Client: The target is the ChrR-like cupin domain-containing protein from Actinomycetes.

Target sequence: MYGIDLSDRRRSSSVAAVQCRTQPWVEDPATGGSFMLLHVDRLSGLWVVRSRFAAGTVVPQHLHSGSVSAVTLAGQWGYPELDVRCGVGDYLVEEAGTVHSLAVHGTEPADVIFSILGSITYFHPDGTVDRIEDWRSVLDDYEAGCAEQRRRPKVIGSSLD

Starting minibinder: MTAEEQDRRYSKLAAFALEQAEEALTSPKGSPEIARRYLENFEKTLAGQQAARRRNRREARRR

Modelled complex:
């Protein structure tokens, strides 16, 4: 069979969407902002998060084990150490192994969708590891935050079938 | 990353935070609260730079 058989549902991927207007925002103690987890893929270690950062926010240096991409929905932000700045509609990609500090620019909050492969390592000021986030820990945190609000989130890919 | 590059990155981030604090005080959409957040980050960045300089000196002495 050379073509895709559209009638064979066993071979088709499902299509899913998250209507962000109906999903809870959960506080992110690591950044001092809030986030909404949209999508996890446990096989690849992908996690897709929508993050909101208040004006004045700087996230200290952290390390990404995998690549990151981002689309900016509102505000201005970037990596001042690297002379990188993103505004509404801008697309950003980082290769695996990057270290950076995320900062909001100006006086308005930033709203960004990040697609993250692997983990984020945060450091204490003395250079030792503070904590590591990945798709599982972030899913656990998001679900706990939603439960505290008595809300049940939709996160694409979170079911164990 | 080298110790020299790390130190330059701390300096760039500190300068950025200070500049943003000033903008928050002079911009119509700014406020003292936003400026305080940038100033707090300025101070944390300088503390991180000092800690990194101390760590790098210890490592250099072991070599």

Consultant: Every structure and binding outcome here is a computational prediction, not a measurement.

Client: In the binder, Leu13 rests against the target's Val58, Pro80 and Ser101, while Arg37 and Tyr38 hydrogen-bond to target backbone around Gly56. Does L13M/R37K/Y38R push affinity up or down?

Consultant: Sharply down, by prediction. No reliable bound arrangement emerges. Losing the tyrosine's bonds to the target's Gly56, Val104 and Gly106 may matter, but the three substitutions can't be separated.

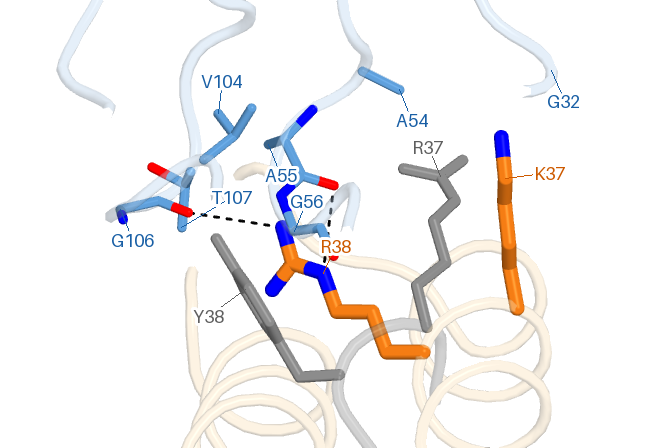
Y38R and R37K near target Ala55, Gly56, Val104 and Gly106, with old side chains gray, new ones orange and target residues blue. Each close-up shows one of several predicted models, with close polar atoms joined by dashes; the description keeps to bonds found in a majority of the models.

Client: Explain what L13F/Y38A does at two of those same binder positions.

Consultant: It greatly impairs predicted binding. Phe13 keeps the leucine's partners and adds the target's Glu81 and Ala103, but Ala38 makes no lasting contact. I suspect the extra packing cannot make up for the tyrosine's hydrogen bonds.

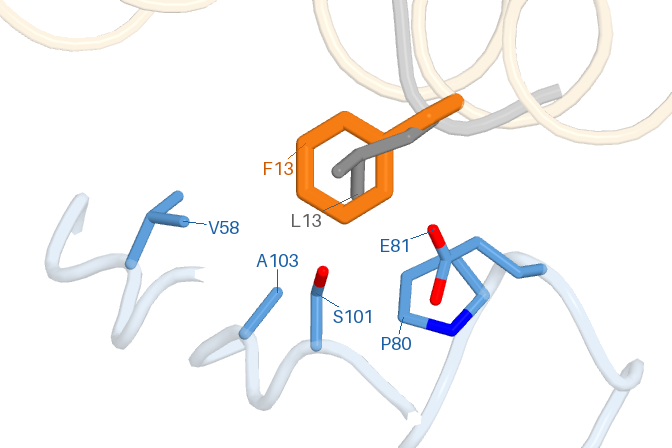
L13F beside target Val58, Pro80, Glu81, Ser101 and Ala103.

Client: I'm worried Q20H/E23Y/R37K might wreck binding. Should I be? Binder Gln20 bonds to the backbone of target Gly106, Glu23 grazes that glycine, and Arg37 bonds to the backbone of target Ala55.

Consultant: Yes, binding is predicted to worsen. His20 meets the target's His105, Tyr23 its Gly106 and Thr107, and Lys37 still touches its Gly56. But the Gln20 and Arg37 hydrogen bonds are gone, which suggests that packing is a poor substitute here.

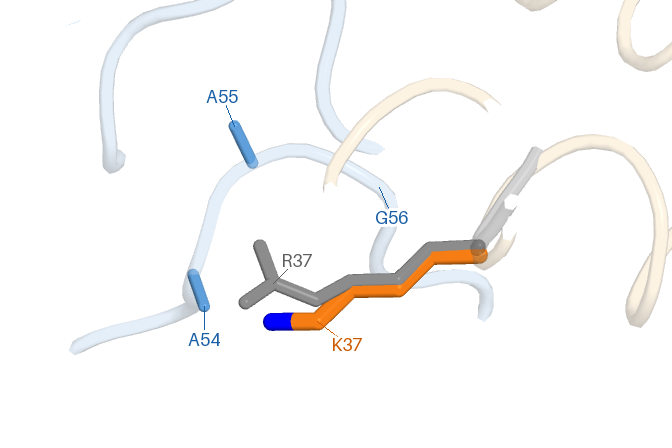
R37K beside target Ala54, Ala55 and Gly56.

Client: Does F16L/G30Q/R55E improve binding? Binder Phe16 lies against target Pro80, Ala103 and His105, Gly30 skims target Thr107, and Arg55 bonds to the backbone of target Asp126.

Consultant: No, predicted binding is much worse, with no dependable placement of the binder. Leucine offers less surface than an aromatic ring, and glutamate near the target's Asp126 could be repelled, though neither effect is isolated.

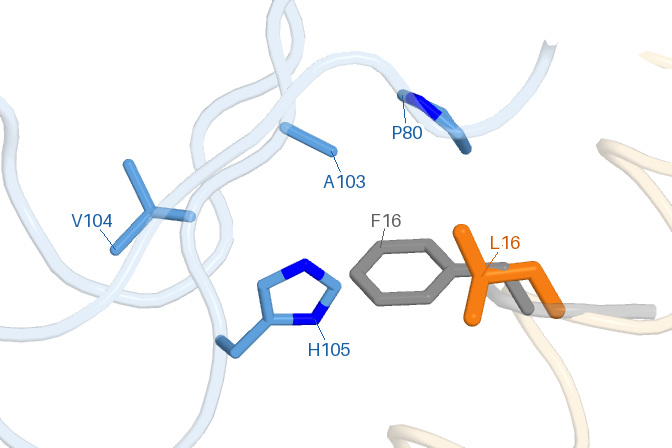
F16L among target Pro80, Ala103, Val104 and His105.

Client: What's the verdict on A51K? That alanine, in the binder's second helix, only brushes target Pro125.

Consultant: Neutral, with predicted binding about the same. Lys51 reaches the target's Asp126, and binder Tyr10 gains a bond to the backbone of target Pro125. The contacts don't explain why nothing is gained, and the starting binder remains the best design so far.

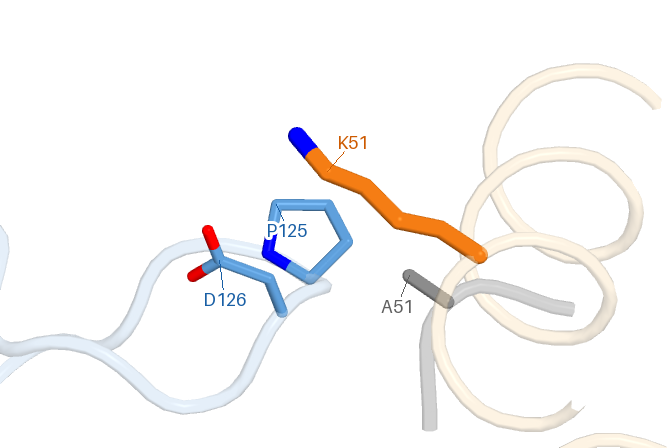
A51K beside target Pro125 and Asp126.

Client: I'd welcome your opinion on K12N/E23F/R37E. Binder Lys12 touches target Glu81 and forms a salt bridge with target Asp83, while Glu23 and Arg37 sit as before.

Consultant: Expected affinity falls steeply, and no convincing complex forms. Asparagine cannot make the salt bridge, and glutamate cannot donate arginine's hydrogen bond to the backbone. Either loss could contribute, as could the new phenylalanine.

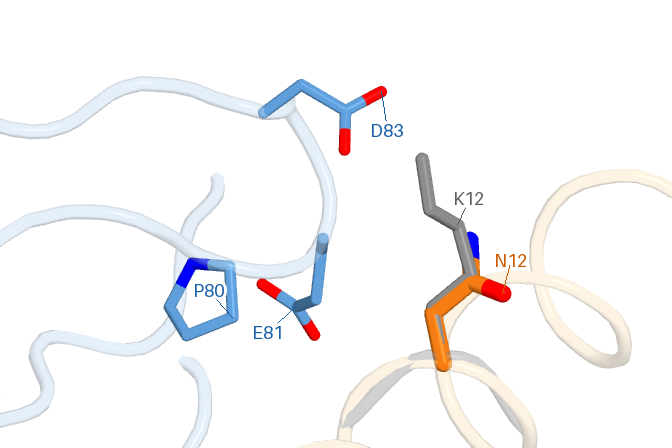
K12N laid onto the earlier design's pose, near target Pro80, Glu81 and Asp83.

Client: Explain the effect of F16A/Y38R/R55K. It replaces the binder's ring beside target Pro80, its tyrosine bonded to target Gly56, Val104 and Gly106, and its arginine at target Asp126.

Consultant: It badly impairs modelled binding, leaving the binder's position uncertain. Lysine keeps the arginine's charge, so removing both aromatic side chains seems the likelier cause.

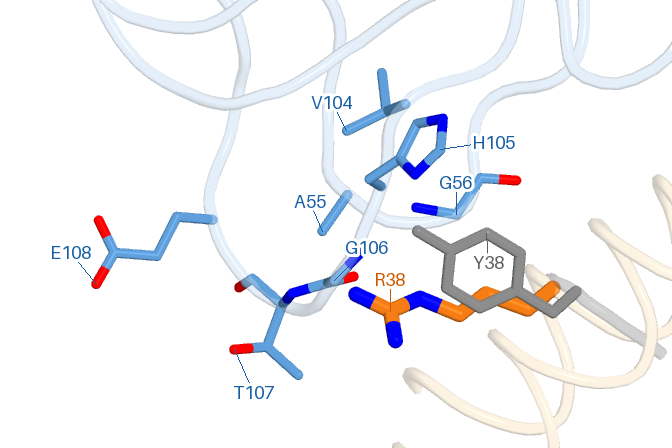
Y38R laid onto the earlier design's pose, near target Ala55, Gly56 and Val104 through Glu108.

Client: Should I worry about Y10H/S27D? Binder Tyr10 hardly reaches target Gln61, and Ser27, in the loop between the helices, just grazes target Thr107.

Consultant: No, it should enhance binding, according to the prediction. His10 hydrogen-bonds to the backbone of the target's Pro125, and Asp27 settles against its Thr107. Firmer contact at these edges may help, although Tyr10 made a similar bond in the A51K design without benefit. Neither substitution gets sole credit, and both carry forward in the best design so far.

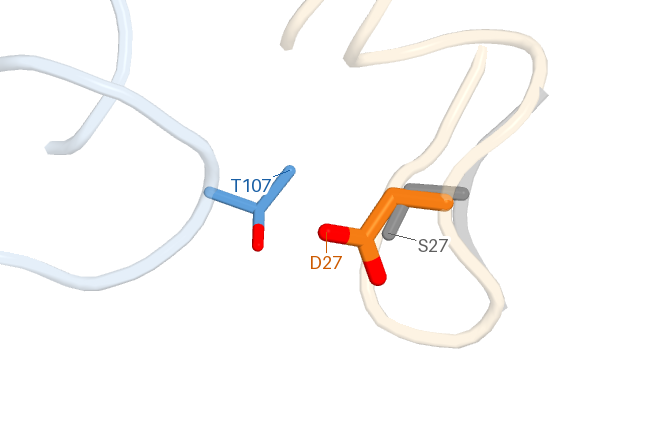
S27D beside target Thr107.

Client: Does adding A17L improve binding? Ala17, in the binder's first helix, has no consistent contact with the target.

Consultant: Yes, predicted binding improves. Leu17 reaches the target's Val58, probably covering a hydrophobic surface that alanine is too short to meet. Binder Tyr38 also gains packing against target Gly106. The gain comes even though binder Leu13 lets go of target Val58 and Ser101, and binder Arg55 loses its hydrogen bond. A17L joins the best design so far.

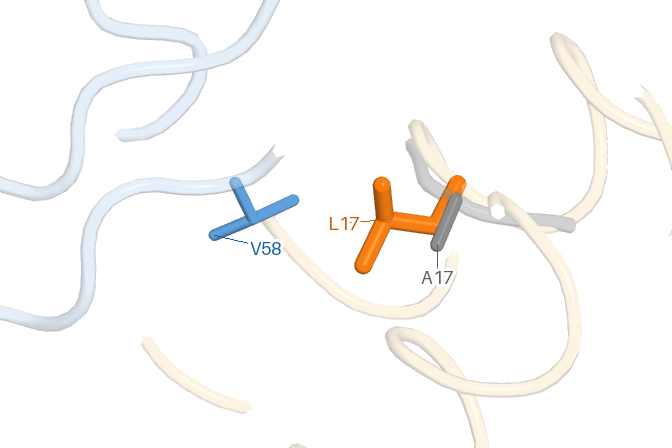
A17L beside target Val58.

Client: What's the verdict on R9N/A24L/R55T? Binder Arg9 touches target Glu81 and bonds to the backbone of target Val99. Binder Ala24 and Arg55 only skim target Thr107 and the Asp126 loop, respectively.

Consultant: Unfavourable, with far weaker predicted binding. Asn9 still touches the target's Glu81 but loses the backbone bond, perhaps for lack of reach, and Thr55 makes no stable contact. Leu24 meets target Thr107, while binder Asp27 loses that contact and binder Lys29 loses its salt bridge to target Glu108. The leucine may be crowding the binder's loop.

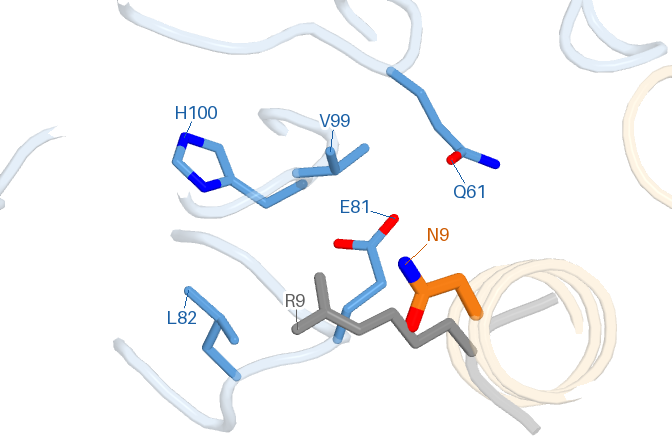
R9N near target Gln61, Glu81, Leu82, Val99 and His100.

Client: Would L13I/I34M move affinity up or down? Binder Leu13 now rests on target Pro80, and Ile34 on target Ala55 and Thr107.

Consultant: A long way down, the prediction says. Ile13 touches the target's Glu81 instead of Pro80. Met34 keeps the isoleucine's partners, but binder Tyr38 loses its packing against target Gly106. Both substitutions stay hydrophobic, so shape may matter, though these small shifts don't fully explain so large a drop.

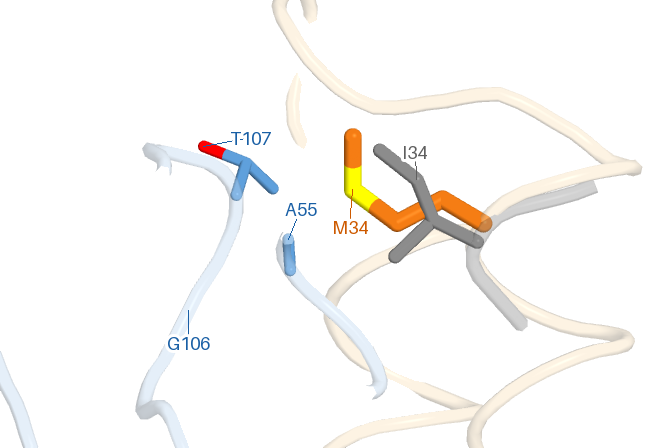
I34M beside target Ala55, Gly106 and Thr107.

Client: Explain what L17I does to the binder leucine that covers target Val58.

Consultant: It leaves predicted binding essentially unchanged. Ile17 covers the same valine, and binder Leu13 regains target Ser101. Either side chain seems large and hydrophobic enough for this spot. The best design so far keeps leucine.

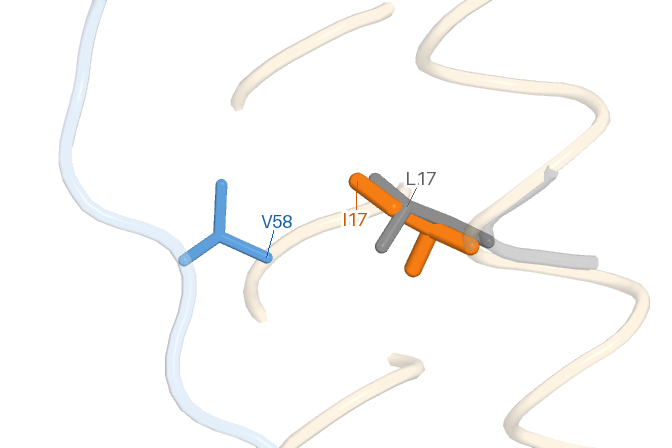
L17I beside target Val58.

Client: I'm worried A51K/A52L/R62E might ruin things. Should I be? Both binder alanines have only glancing contact with target Asp126, and Arg62 has no steady partner.

Consultant: No, binding is expected to strengthen. Lys51 lies against the target's Asp126, and binder Arg55 recovers its bond to that residue's backbone. Leu52 remains marginal, and Glu62 makes no lasting contact. Positive side chains plausibly suit this acidic spot, but A51K alone was neutral in the starting binder, so I can't credit it by itself. All three enter the best design so far.

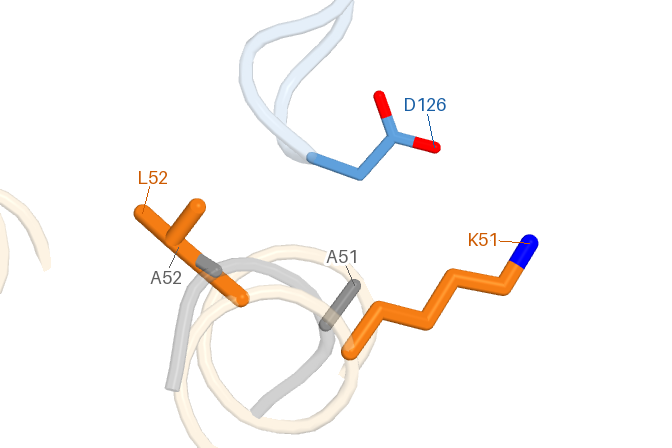
A51K and A52L beside target Asp126.

Client: Does K12E/Q20M/L52Y improve binding? Binder Lys12 pairs with target Asp83, Gln20 bonds to the backbone of target Gly106, and Leu52 brushes target Asp126.

Consultant: No, it makes predicted binding worse. Glu12 loses the salt bridge and only skims the target's Pro80 and Glu81, probably a poor setting for another negative charge. Met20 touches target His105 but gives up the hydrogen bond, while Tyr52 stays peripheral.

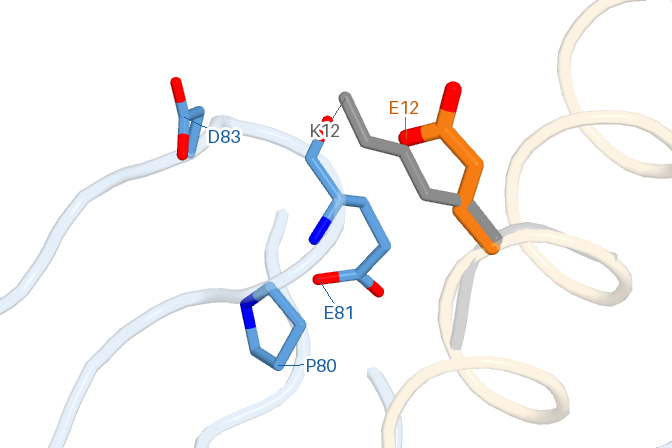
K12E near target Pro80, Glu81 and Asp83.

Client: What's your verdict on H10Y/F16K/I34A? Binder His10 bonds to target Pro125, Phe16 sits among target Pro80, Ala103 and His105, and Ile34 contacts target Ala55 and Thr107.

Consultant: Strongly unfavourable in the model, which gives no trustworthy bound structure. Lysine brings charge to a largely nonpolar patch, and alanine removes most of the isoleucine's bulk. Those seem likelier causes than restoring Tyr10, which the starting binder accommodates.

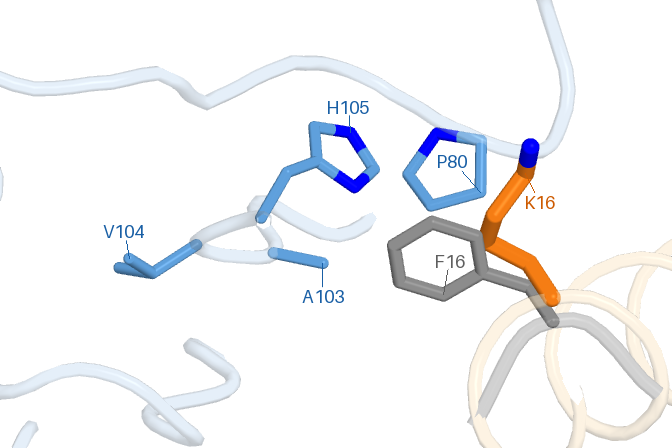
F16K near target Pro80, Ala103, Val104 and His105.

Client: Does F16L/A24V push affinity up or down? It changes that same binder phenylalanine and the alanine at the fringe of target Thr107.

Consultant: Down, by prediction. Leu16 keeps the target's Pro80 and His105 but loses Ala103. Val24 meets target Thr107, and binder Gln20 and Tyr38 pick up target His105, without offsetting the loss. Leucine may underfill the ring's space, though the valine could share the blame.

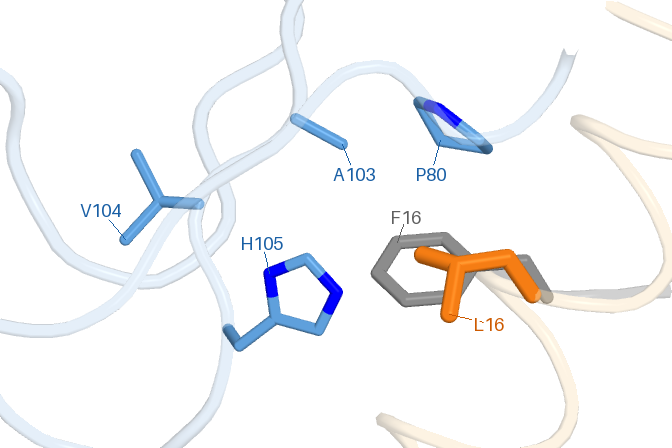
F16L beside target Pro80, Ala103, Val104 and His105.

Client: Which design is best overall?

Consultant: The one carrying Y10H/A17L/S27D/A51K/A52L/R62E. It has a confidently modelled interface and is predicted to bind far better than the starting binder.

Final sequence: MTAEEQDRRHSKLAAFLLEQAEEALTDPKGSPEIARRYLENFEKTLAGQQKLRRRNRREARER

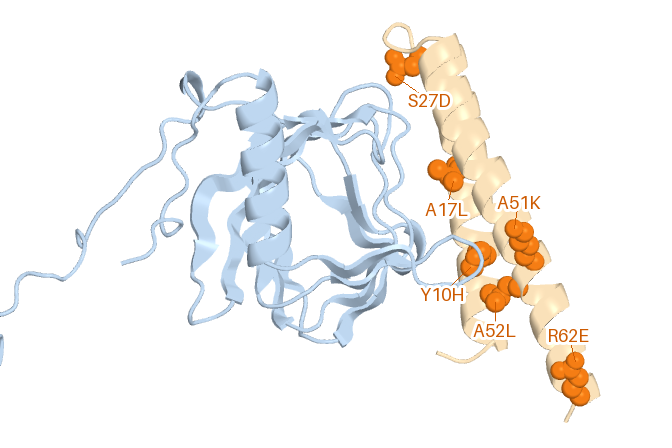
The whole final complex, with the target pale blue, the binder pale orange and side chains that differ from the start as orange spheres.

Client: What does this target want from a binder?

Consultant: The predictions favor hydrophobic packing surrounded by hydrogen bonds to the target's backbone. For packing, they favor binder Phe16 against target Pro80, Ala103 and His105, Leu13 at target Pro80, and Ile34 at target Ala55 and Thr107. The clearest single gain is leucine at binder position 17, covering target Val58, and isoleucine does about as well.

For backbone bonds, they favor binder Tyr38 at target Gly56, Val104 and Gly106, Arg37 at target Ala55, Gln20 at target Gly106, and Arg9 at target Val99. Binder Asn41 also bonds to target Gly56, but is never varied.

At the edges, they favor binder Lys12 and Lys29 opposite target Asp83 and Glu108, Lys51 and Arg55 near target Asp126, and His10 together with Asp27.

They disfavor replacing the binder's Phe16 or Tyr38, trading its backbone hydrogen bonds for packing alone, enlarging its Ala24, and placing negative charge opposite the target's acidic residues. Those warnings come from combined substitutions, so each position's share remains an inference.